Student: The target is phosphoglycolate phosphatase from Pedobacter: MDVIDWANLKVLILDVDGTLYNQAGLRTKMLFALLKYYLVRPLQIKDLLILYVFRSEREKRAGYCGNNLEHEQYQWCASKTGDSTDRIKQVISKWMFKFPNPYLYEYRYKEIYPFLHELKARKIKVAVYSDYPAADKLKALNIEPDLVIASTDRQINCLKPKATALFHIMQVFGVRSEQCLYIGDRKELDGVCAAQAKIHYLNIDTHQAGSLYTELADSLKNAN

The starting minibinder is: HFNPHDQKELDNVLEVQKYKAYIREHIASGNGDEELLAYYKREFVKYLLRLIQVVLRYVFDHEP

Tutor: Every structure and every effect on binding we discuss is computed, not measured.

Student: The first round is D61G. The binder's loop residue D61 forms a salt bridge with target R27. What happens without it?

Tutor: Predicted binding is stronger, and D61G enters the baseline. The backbone of G61 hydrogen-bonds to target R55. Binder F60 loses target W95 but gains packing and a backbone hydrogen bond with R27. Glycine's flexibility may let the loop settle more favorably.

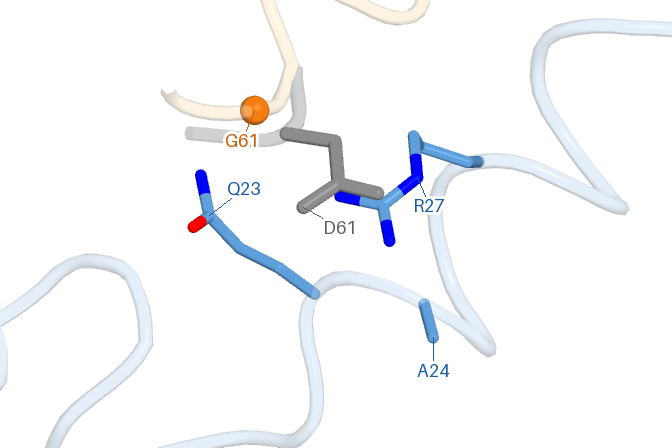
D61G near target Q23, A24 and R27, with the old side chain gray, the new residue orange and the target blue. Throughout, dashed lines are the polar contacts of just the one model drawn; the discussion ignores those that don't recur across predictions.

Student: What about L51I/L56V, in helix 2? L51 touches target L48, and L56 lies against target R27, M30 and L31.

Tutor: The modelled interface improves, so both are kept. Each retains its partners, while binder F60 trades packing on target R27 for W95. The beta-branched side chains may fit this largely hydrophobic surface better, though neither mutation can be credited alone.

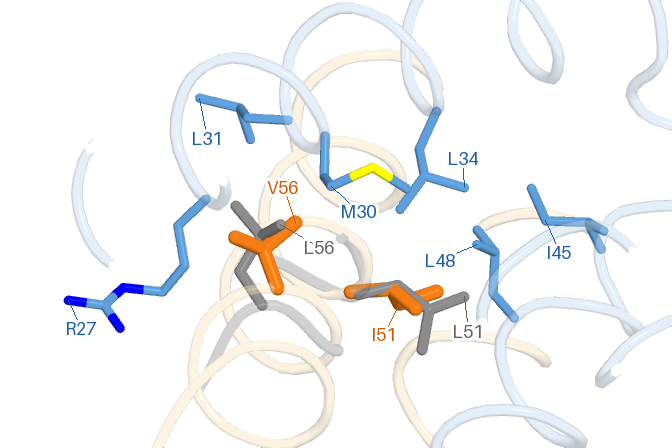
L51I/L56V with target R27, M30, L31 and L48.

Student: And Q17R, where helix 1 rests on target I45?

Tutor: Predicted affinity is about the same, so Q17 stays. Arginine only grazes target I45 and K46, apparently adding nothing useful.

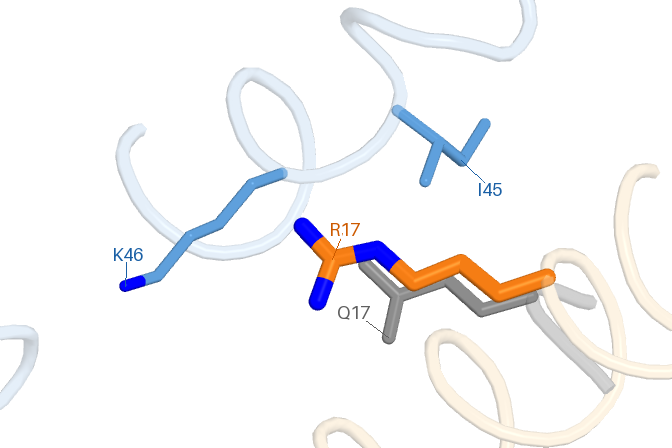
Q17R beside target I45 and K46.

Student: E63Q changes a loop residue with no lasting target contact. Does it matter?

Tutor: Predicted binding hardly moves, and the baseline stands. Glutamine finds no steady partner either, so the charge here seems unimportant.

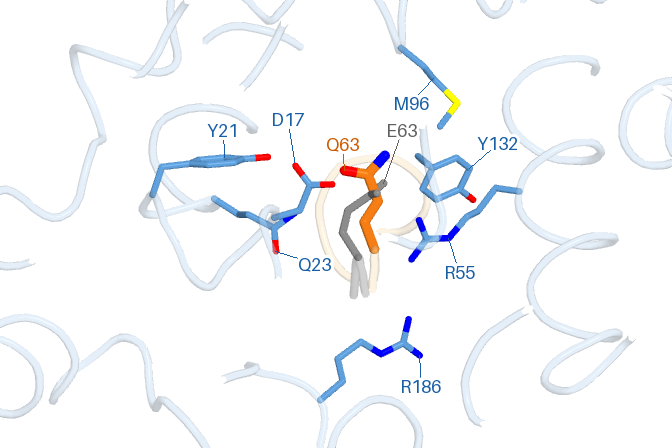
E63Q with target Q23, R55 and R186.

Student: Next is F60V/P64D. F60 packs against target M30, W95, M96 and P100, with a backbone hydrogen bond to Q23. P64 has no stable contact.

Tutor: This variant is predicted to bind far more weakly and is dropped. V60 touches target Q23, L26, R27 and M30 but no longer reaches W95, M96 or P100. D64 finds no partner. Losing the large ring is the likelier cause, although the pair doesn't isolate it.

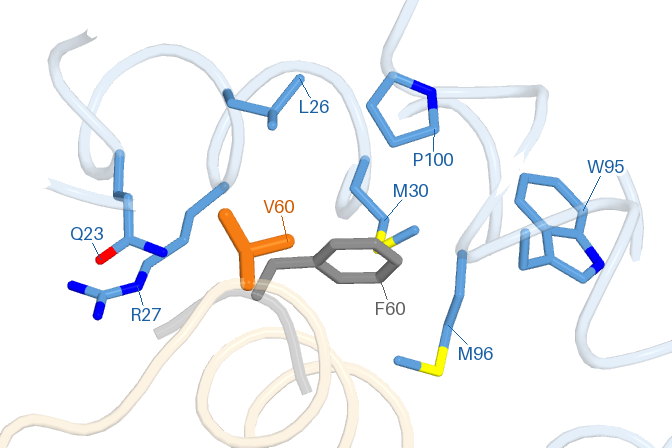
F60V among target Q23, R27, M30, W95, M96 and P100.

Student: How does L49R fare? In the baseline, this binder leucine just brushes target L31.

Tutor: There is little change in predicted affinity, and leucine stays. Arginine makes no persistent contact, which suggests a peripheral position.

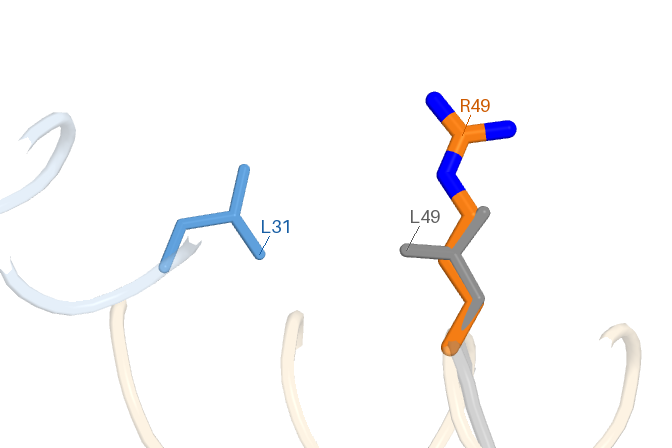
L49R near target L31.

Student: Y58N replaces a tyrosine that lies against target Y52, R55, S56 and E59 and has a backbone hydrogen bond to R55. What follows?

Tutor: The modelled interface is about as good as before, and Y58 remains. Asparagine keeps the backbone bond but loses the packing. The contacts don't explain why that costs so little.

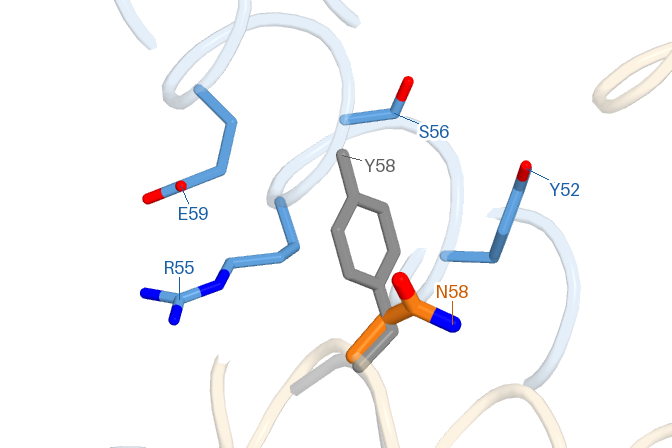
Y58N with target Y52, R55, S56 and E59.

Student: And K20N, in helix 1, where lysine touches target P42?

Tutor: Predicted affinity is higher, so K20N joins the baseline. Asparagine also touches P42. A shorter, neutral side chain may suit that nonpolar loop, but the contacts show no clear cause.

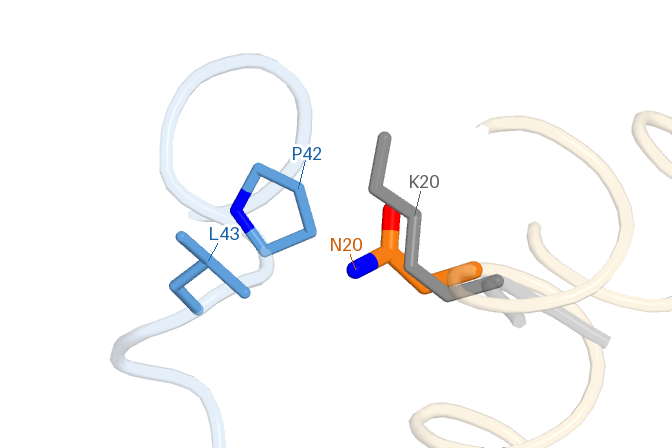
K20N beside target P42 and L43.

Student: What does E9A do? That helix 1 glutamate sits against target Y52.

Tutor: The design is predicted to bind more tightly, and E9A is carried forward. Alanine still meets Y52, although a few contacts vanish, including binder D6's hydrogen bond to that tyrosine and binder F60's packing on target W95. Alanine favors helices and avoids holding a charge against the ring, and either could help.

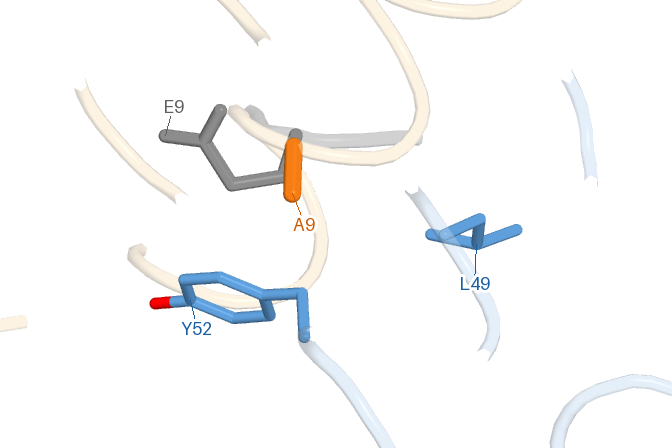
E9A with target L49 and Y52.

Student: Now N20K/V56K. N20 touches target P42, and V56 touches target R27, M30 and L31.

Tutor: The modelled interface deteriorates sharply, so neither is kept. K20 contacts target P42 and L43, while K56 keeps R27 and L31 but loses M30. A positive charge between hydrophobic residues and an arginine is probably costly. Undoing K20N may contribute too.

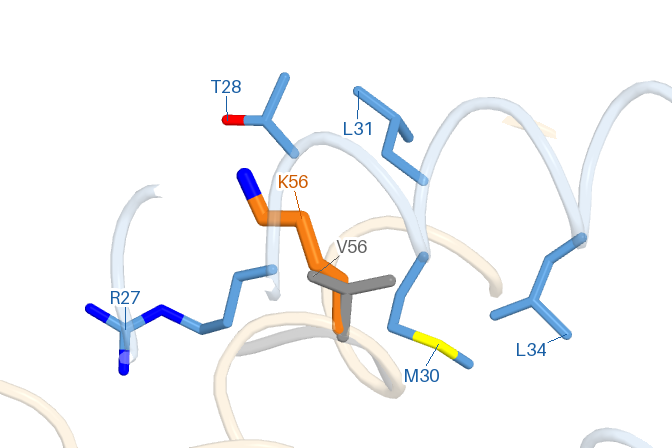
V56K among target R27, M30, L31 and L34.

Student: What about F60Y? The binder's F60 now packs against target M30 and P100, with backbone hydrogen bonds to Q23 and R27.

Tutor: Predicted binding is essentially unchanged, and F60 stays. Tyrosine preserves those bonds and the M30 contact, loses P100, and hydrogen-bonds to the backbone of target W95. Either aromatic ring seems to serve.

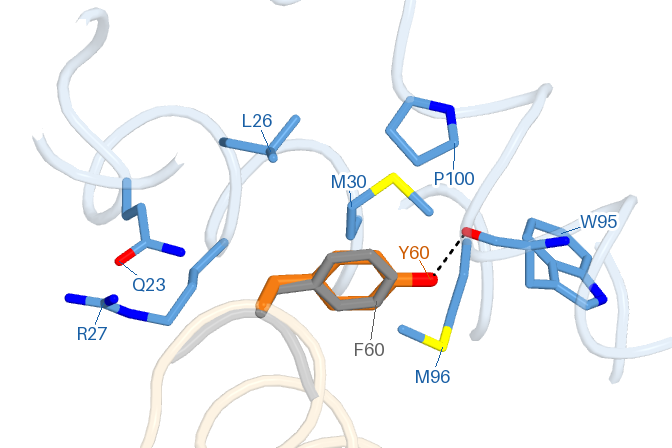
F60Y with target Q23, R27, M30, W95 and P100.

Student: L48I alters a helix 2 leucine that contacts target L35, Y38 and L39. How does it compare?

Tutor: It comes out roughly level in predicted affinity, leaving the baseline as it is. Isoleucine sits against target L39 and I45, so this hydrophobic patch appears to accept either shape.

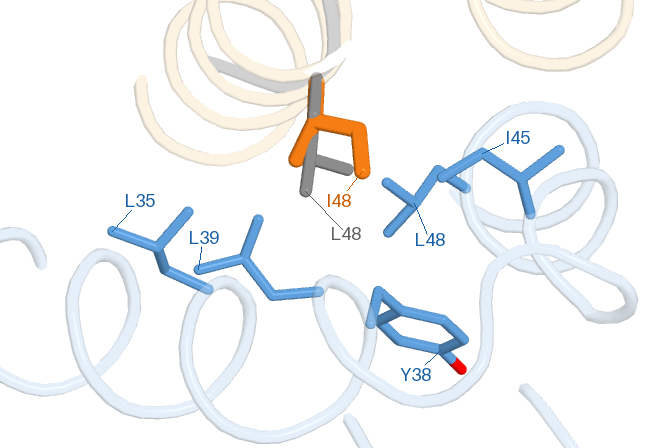
L48I among target L35, Y38, L39 and I45.

Student: And F60E, replacing the ring that lies on target M30 and P100?

Tutor: Predicted binding is much weaker, and the mutation is discarded. Glutamate touches target Q23 and forms a salt bridge with R27, but loses M30, P100 and both backbone hydrogen bonds. The charge pair apparently cannot replace what an aromatic ring provides, a reading that also fits the valine and tyrosine variants.

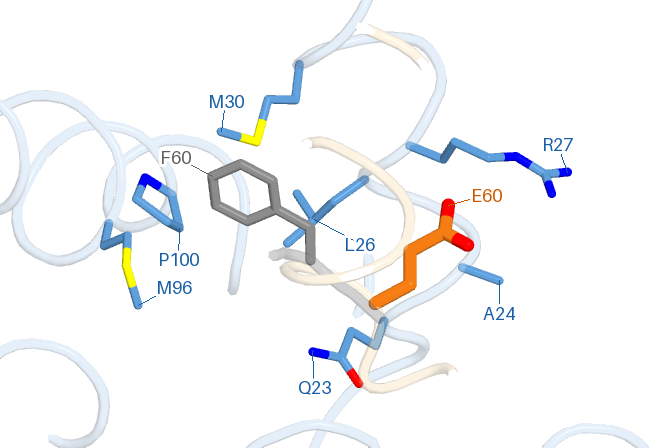
F60E with target Q23, R27, M30 and P100.

Student: What happens with F2I? F2, near the binder's N-terminus, leans on target K80.

Tutor: The modelled interface is no better or worse overall, so F2 remains. Isoleucine has no steady contact, while binder D6 regains hydrogen bonds to target Y52. The K80 contact looks dispensable.

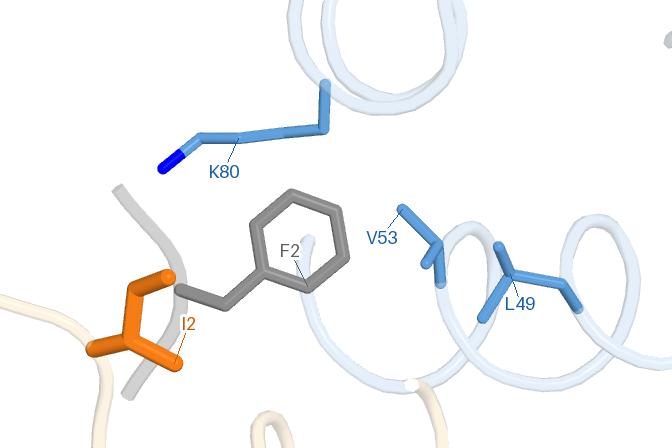
F2I near target L49, V53 and K80.

Student: How about N3Y/L10Y? N3 only skims target K60, and L10, in helix 1, rests on target L49.

Tutor: Predicted affinity is lower, and the pair is left out. Y3 packs against target K60, while Y10 touches target L49 and V53 and hydrogen-bonds to the backbone of K80. These added contacts don't explain the decline. The rings may be awkward to accommodate, but their effects can't be separated.

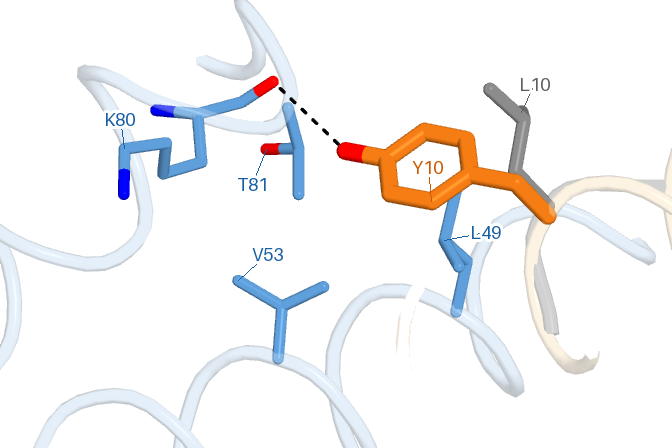
L10Y with target L49, V53, K80 and T81.

Student: Which design ranks highest overall?

Tutor: The one carrying E9A/K20N/L51I/L56V/D61G, which is predicted to bind far more tightly than the start and has a confidently modelled interface: HFNPHDQKALDNVLEVQKYNAYIREHIASGNGDEELLAYYKREFVKYLLRIIQVVVRYVFGHEP

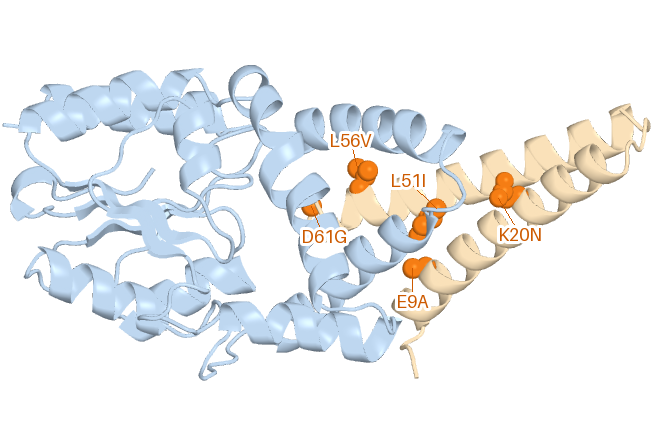
The final complex, with the target pale blue, the binder pale orange and the side chains that differ from the start as orange spheres.

Student: So what does this target want from a binder?

Tutor: The predictions favor a hydrophobic face on helix 2. Binder L48, I51, I52, V55, V56 and V59 cover a target surface that includes M30, L31, L34, L35, L39, L48 and L51, although binder positions 52, 55 and 59 are never varied. In the following loop, they favor an aromatic residue at 60, against target M30, and glycine at 61, with backbone hydrogen bonds to target Q23, R27 and R55.

On helix 1, they favor small, neutral residues over the starting charged ones: alanine at 9 against target Y52, and asparagine at 20 beside target P42. Binder positions 2, 17, 48, 49, 58 and 63 each tolerate the one substitution tried.

They argue against glutamate at 60 and, less certainly because the mutations come in pairs, against valine at 60, lysine at 56 and tyrosines at 3 and 10. An extra salt bridge or more contacts need not mean stronger predicted binding here.